The target is a DUF1828 domain-containing protein from Clostridium: MEIKFNGQNCNIIFSKYENGNTEFKIYDENGKAILSPTVDIGYKMNKEYVTLKNRDMTDSLGKELQEAGVLLKKMDSVTLEHSGALSIYILTDKARENL

The starting binder is a nanobody, numbered sequentially along its chain: QVQLQESGGGLVQAGGSLTLSCAVSGLTSSVSTAGWFRQAPGKEREFVAAITKFGVVAYYTDSVKGRFTISRDNAKNTVFLQMNSLKPEDTAVYYCAAILPRDGLLSVKAKDYDYWGQGTQVTVSS

All structures and outcomes here are computed, and none has been confirmed by experiment.

## Mutant 1

What does F54L/V57A/Y59W do in the binder's CDR2?

Result: Computed binding goes down sharply. Binder Phe54 packed on target Asp76, Val57 on target Tyr43 and Met45, and Tyr59 on Tyr43. The mutant has no reliable pose, and no single change can be blamed.

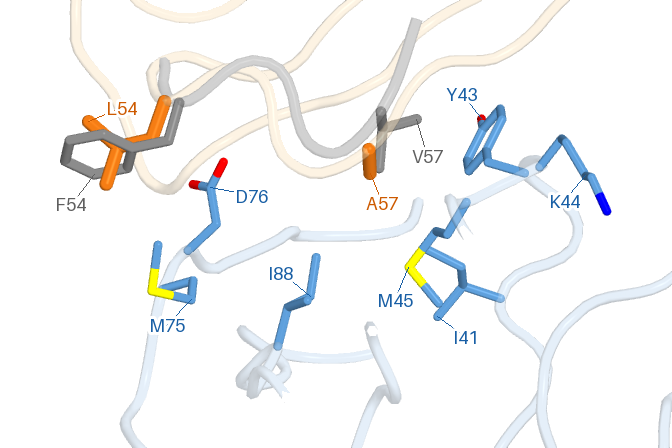
V57A and F54L near target Tyr43, Met45 and Asp76, with old side chains gray, new ones orange and target residues blue. Dashes in these pictures mark polar contacts in a single prediction; the description keeps to bonds found in a majority of the models.

## Mutant 2

How does V56P in CDR2 fare?

Result: It is predicted to impair binding severely. Binder Val56 rested against target Met45, Tyr49 and Ile88; with proline, the binder cannot be placed confidently. Proline's ring may restrict the backbone shape this loop needs.

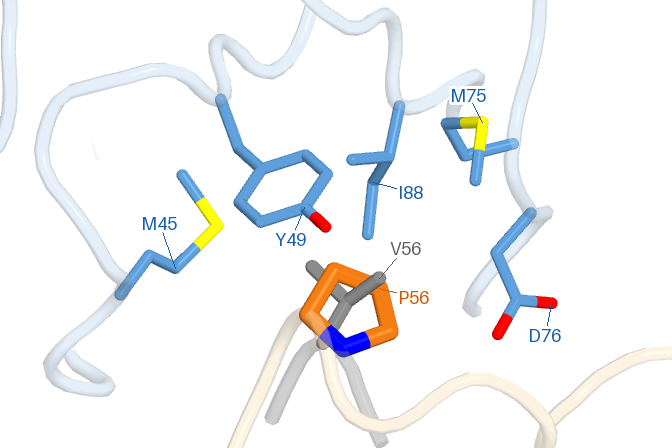
V56P near target Met45, Tyr49 and Ile88.

## Mutant 3

What follows from F54V/L106I/K109D, spanning CDR2 and CDR3?

Result: The mutant is less likely to bind, by the model, and its pose is uncertain. Binder Phe54 lay against target Asp76, Leu106 against target Tyr43, Val78 and Leu80, and Lys109 formed a salt bridge with target Glu81. Aspartate could repel that glutamate, though its effect is not isolated.

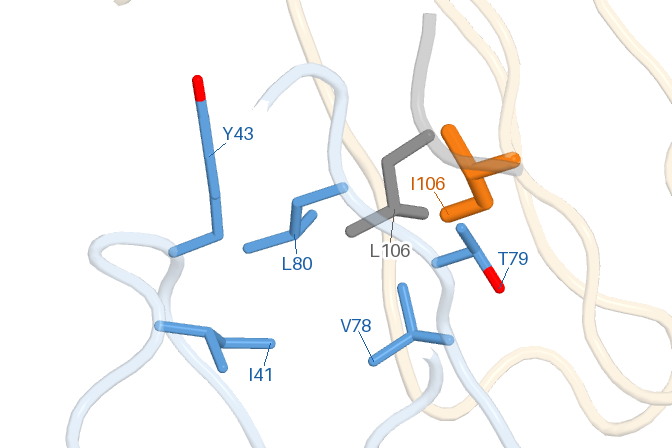
L106I near target Tyr43, Val78 and Leu80.

## Mutant 4

What happens with D103W/L106Y in CDR3?

Result: Computed binding drops steeply, leaving no dependable pose. Binder Asp103 made backbone hydrogen bonds with target Val78 and Thr79, as Leu106 did with Thr79. Either larger ring might disturb this pairing.

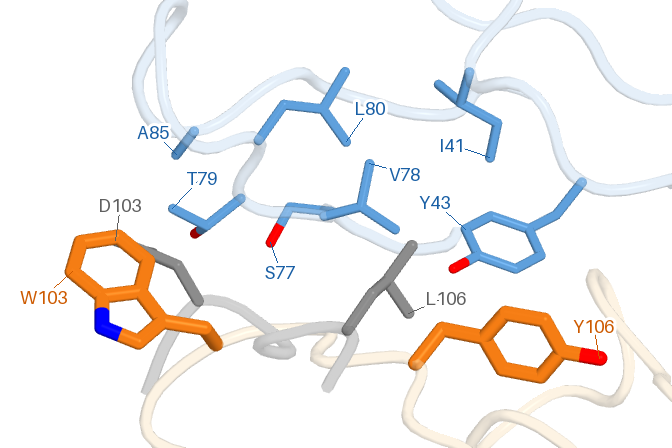
L106Y and D103W near target Tyr43, Val78 and Thr79.

## Mutant 5

What is the effect of T52S in CDR2?

Result: It is predicted to improve binding greatly and becomes the running best. Binder Ser52 keeps threonine's hydrogen bond to target Asp76, and the backbone of binder Phe54 gains one to the same residue. Removing a methyl group probably lets the loop settle around the carboxylate.

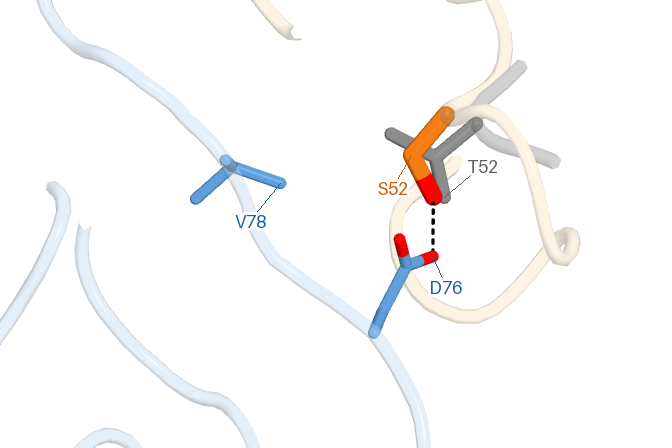
T52S near target Asp76 and Val78.

## Mutant 6

How does V57W/L106V/K109Y compare with the running best?

Result: It is far less likely to bind, by the model, with no trustworthy pose. Binder Val57 packed on target Ile41, Tyr43 and Met45, and Leu106 on target Tyr43, Val78 and Leu80. Crowding at 57, reduced reach at 106 or removing the charge that paired with target Glu81 could each contribute.

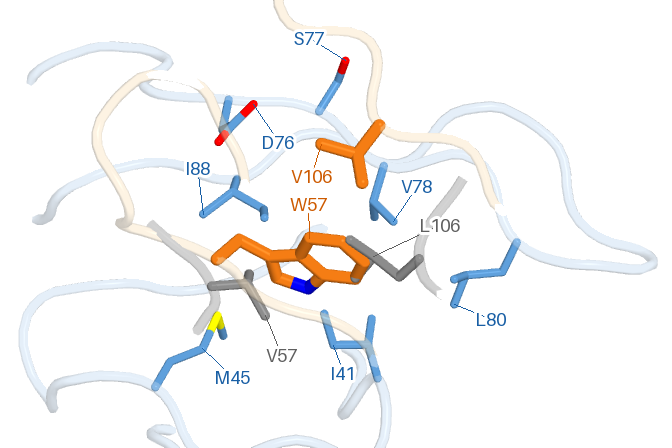
V57W and L106V near target Ile41, Met45, Val78 and Leu80.

## Mutant 7

What does F54G/L106F/D112H do across CDR2 and CDR3?

Result: Computed binding goes up, and all three changes join the running best. Binder Gly54 gives up packing on target Asp76 but keeps its backbone hydrogen bond, and binder Gly55 adds another, perhaps because glycine lets the loop turn more easily. Binder Phe106 retains target Tyr43, Val78 and the Thr79 backbone bond but loses Leu80, while binder Val56 loses target Ile88.

Binder His112 packs on target Glu81, replacing an aspartate that had no steady contact and may have been repelled. The credit cannot be divided among the changes.

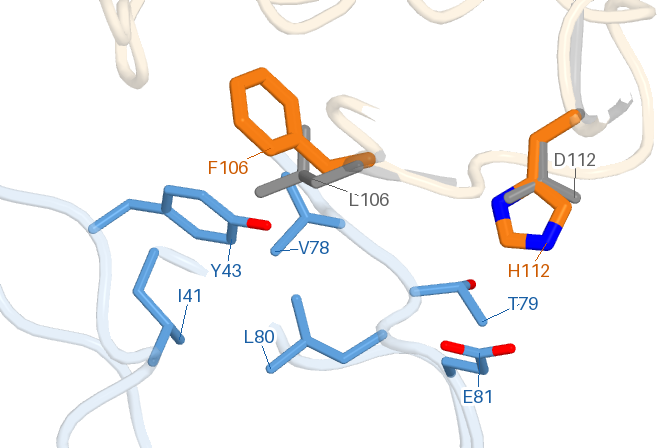
L106F and D112H near target Tyr43, Val78 and Glu81.

## Mutant 8

What comes of A58T/V108P, in CDR2 and CDR3 respectively?

Result: The pair is predicted to improve binding, and both changes are carried forward. Before and after, binder position 58 only grazes target Lys44, and 108 only brushes target Tyr43. The contacts do not explain the gain.

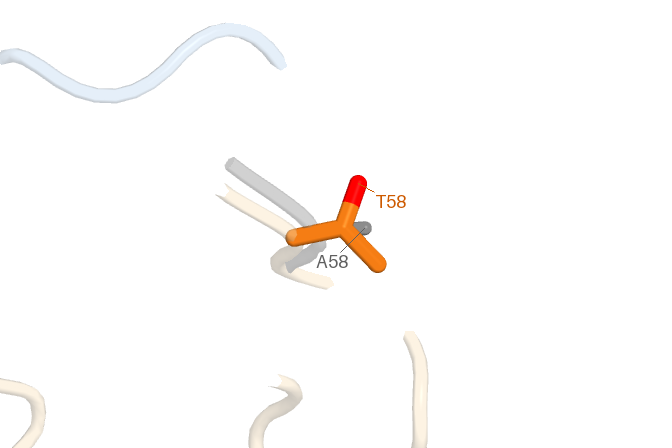
A58T, with no target residue close enough to draw.

## Mutant 9

How does K53R/G104N, in CDR2 and CDR3, fare?

Result: Computed binding stays about level, so the running best stands. Binder Arg53, like lysine, hardly meets target Asp76. Binder Asn104 keeps the backbone bond with target Thr79 and adds a hydrogen bond to target Ser77's backbone, while binder Leu105 gains packing on Thr79. Extra contacts need not bring a predicted gain.

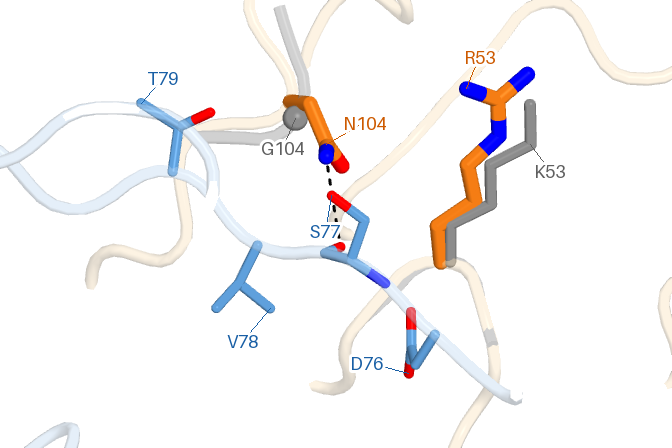
G104N and K53R near target Asp76, Ser77 and Thr79.

## Mutant 10

What does P101R do in CDR3?

Result: Predicted binding is essentially unchanged, and the change is not kept. Neither binder Pro101 nor arginine contacts the target steadily, so the new charge apparently finds no partner.

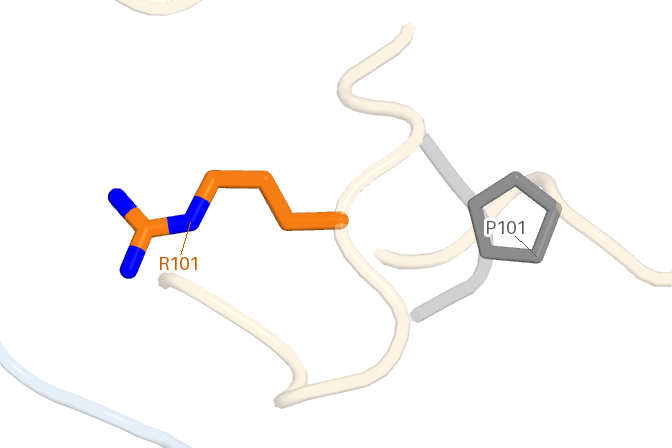
P101R with the old binder laid onto the new pose and no target residue close enough to draw.

## Mutant 11

What is the effect of V57H in CDR2?

Result: Computed binding falls heavily, and no confident placement remains. Binder Val57 sat against target Ile41, Tyr43 and Met45. This largely nonpolar patch probably suits a compact hydrophobic side chain better than a larger, polar ring.

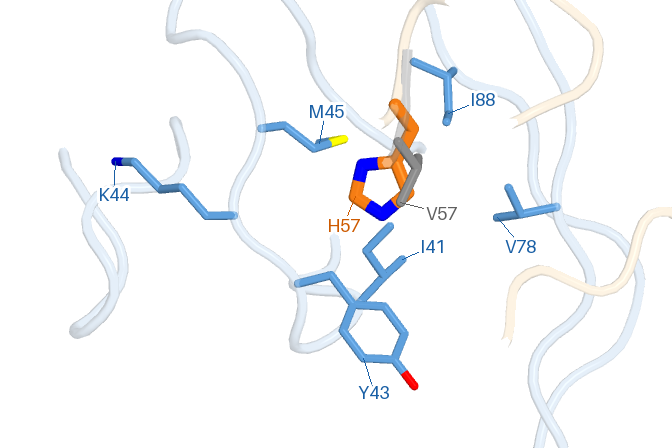
V57H near target Ile41, Tyr43 and Met45.

## Mutant 12

What happens with Y59S/F106K, in CDR2 and CDR3?

Result: The mutant is much less likely to bind, by the model. Binder Ser59 still contacts target Tyr43, but Lys106 scarcely reaches it and loses phenylalanine's contacts with target Val78 and Thr79. Binder Leu105 shifts from target Leu80 to Tyr43 and Val78. The binder's Gly104 backbone bond to Thr79 and Lys109 salt bridge to target Glu81 also vanish. A charge on this hydrophobic surface may unsettle CDR3, although Y59S could contribute.

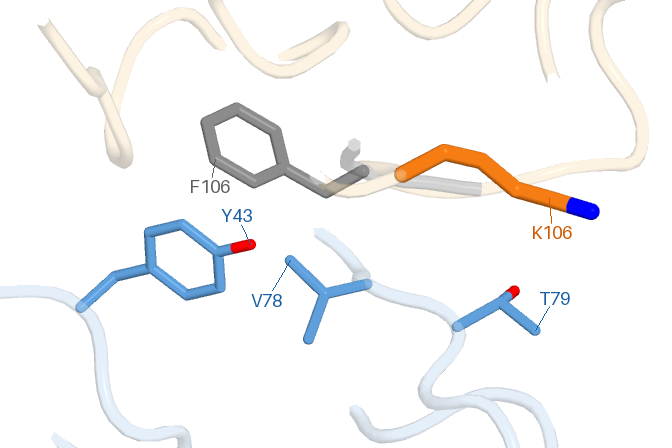
F106K near target Tyr43, Val78 and Thr79.

## Mutant 13

How does V56I in CDR2 compare?

Result: Computed binding holds about steady, and valine stays. Binder Ile56 keeps the packing on target Tyr49, Met75 and Asp76 and the backbone bond to Asp76, but loses Met45. Either branched hydrophobic side chain seems to fit.

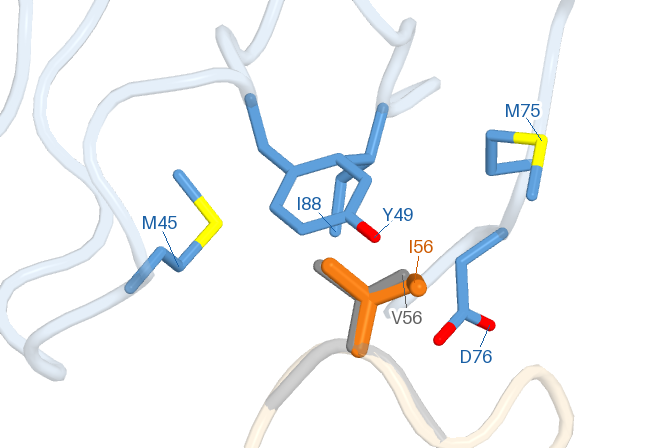
V56I near target Met45, Tyr49, Met75 and Asp76.

## Mutant 14

What does S52K/G54H/Y59V do in CDR2?

Result: It is predicted to impair binding greatly. Binder Lys52 trades serine's hydrogen bond for a salt bridge with target Asp76, and also bonds to target Ser77's backbone and packs on Val78. Binder Val59 still meets target Tyr43, and His54 packs on Asp76. However, binder positions 54, 55 and 56 all lose their backbone bonds to Asp76, and Val56 shifts from it toward target Ile88. The salt bridge appears not to compensate.

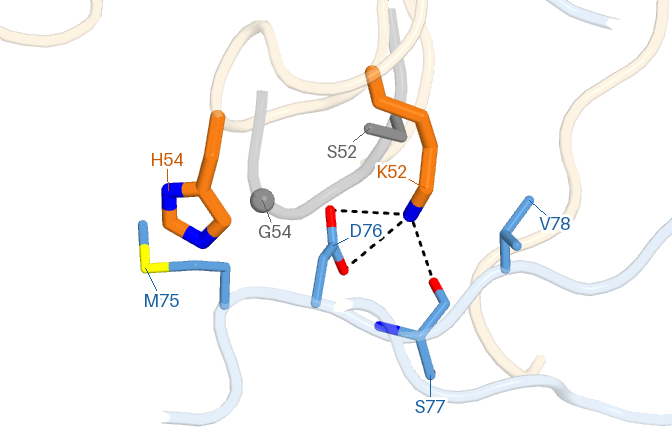
S52K and G54H near target Asp76, Ser77 and Val78.

## Mutant 15

What follows from G54Y/V57M/G104H, spanning CDR2 and CDR3?

Result: Computed binding goes far down. Binder Met57 extends valine's contacts to target Val78 and Ile88, Val56 also reaches Ile88, and His104 keeps the backbone bond with target Thr79. Binder Tyr54 packs on target Asp76, but the backbone bonds from 54, 55 and 56 disappear. As in mutant 14, bulk at 54 may displace the loop, though neither mutant isolates it.

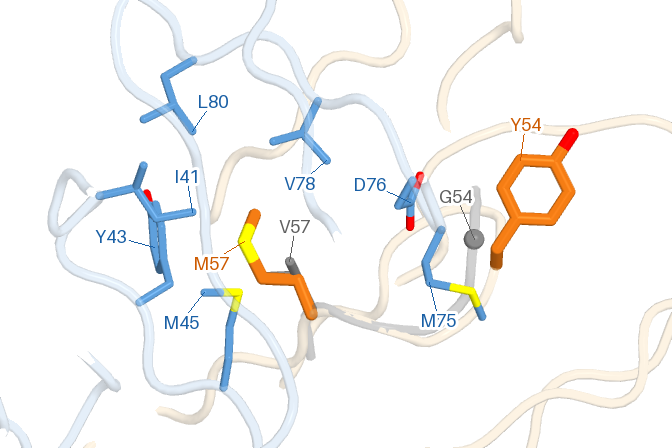
V57M and G54Y near target Tyr43, Met45, Asp76 and Val78.

## Mutant 16

What is the effect of D103T in CDR3?

Result: The mutant is about as likely to bind, by the model, and is not carried forward. Binder Asp103 made a backbone hydrogen bond to target Thr79, whereas threonine makes only glancing contact. That bond seems dispensable here.

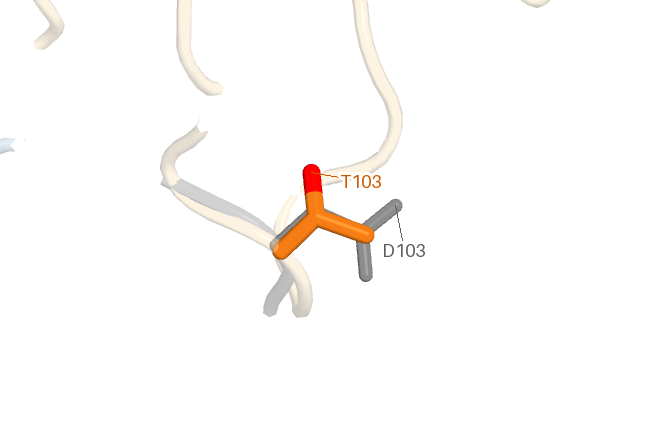
D103T, with no target residue close enough to draw.

## Mutant 17

How does Y59N/L105G, in CDR2 and CDR3, fare?

Result: Computed binding goes down. Binder Asn59 still packs on target Tyr43, but Gly105 loses leucine's contact with target Leu80 and just skims Thr79. Binder His112 also leaves target Glu81. Lost hydrophobic packing is a plausible cause, though either change could be responsible.

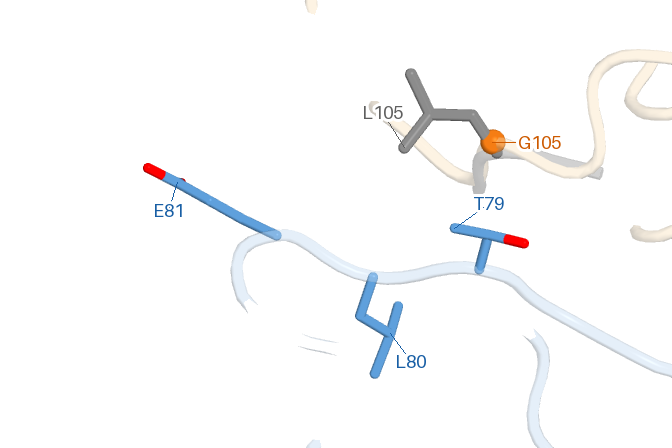
L105G near target Thr79, Leu80 and Glu81.

## What the predictions favor

The best design overall is mutant 8, carrying T52S/F54G/A58T/L106F/V108P/D112H. It has a confidently modelled interface and is predicted to bind far better than the start: QVQLQESGGGLVQAGGSLTLSCAVSGLTSSVSTAGWFRQAPGKEREFVAAISKGGVVTYYTDSVKGRFTISRDNAKNTVFLQMNSLKPEDTAVYYCAAILPRDGLFSPKAKHYDYWGQGTQVTVSS

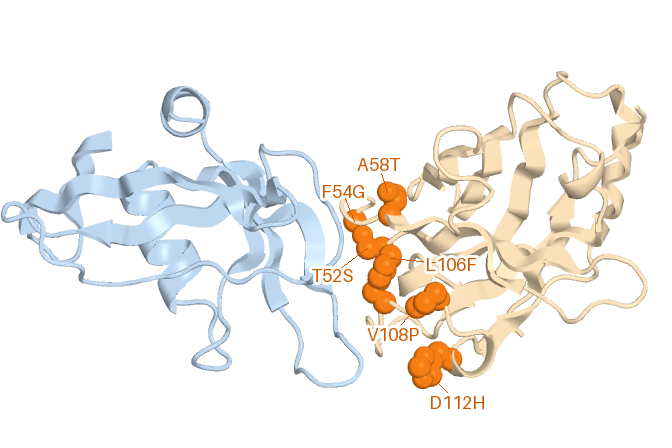
The final complex, with the target pale blue, the binder pale orange and side chains that differ from the start as orange spheres.

At target Asp76, which lies in a strand, the predictions favor hydrogen bonds from binder Ser52 and the backbone of Gly54, Gly55 and Val56. Small residues at 52 and 54 appear to make this possible, and T52S is the only gain traced to a single change.

On the target's hydrophobic surface, they favor valine or isoleucine at binder 56 against Tyr49 and Met75, and valine at 57 against Ile41, Tyr43 and Met45. Binder Tyr59 also covers Tyr43; every replacement fared worse, though always alongside other changes.

In CDR3, the favored arrangement pairs the backbone of binder 104 and 106 with target Thr79. Binder Leu105 packs on target Leu80, Phe106 on target Tyr43 and Val78, and Lys109 and His112 meet target Glu81. Binder positions 101 and 103 tolerate some substitution.

The predictions argue against proline at binder 56 and histidine at 57. Less certainly, since the evidence comes from combined changes, they disfavor bulk at 52 or 54, glycine at 105, a charge at 106 and losing the positive charge at 109.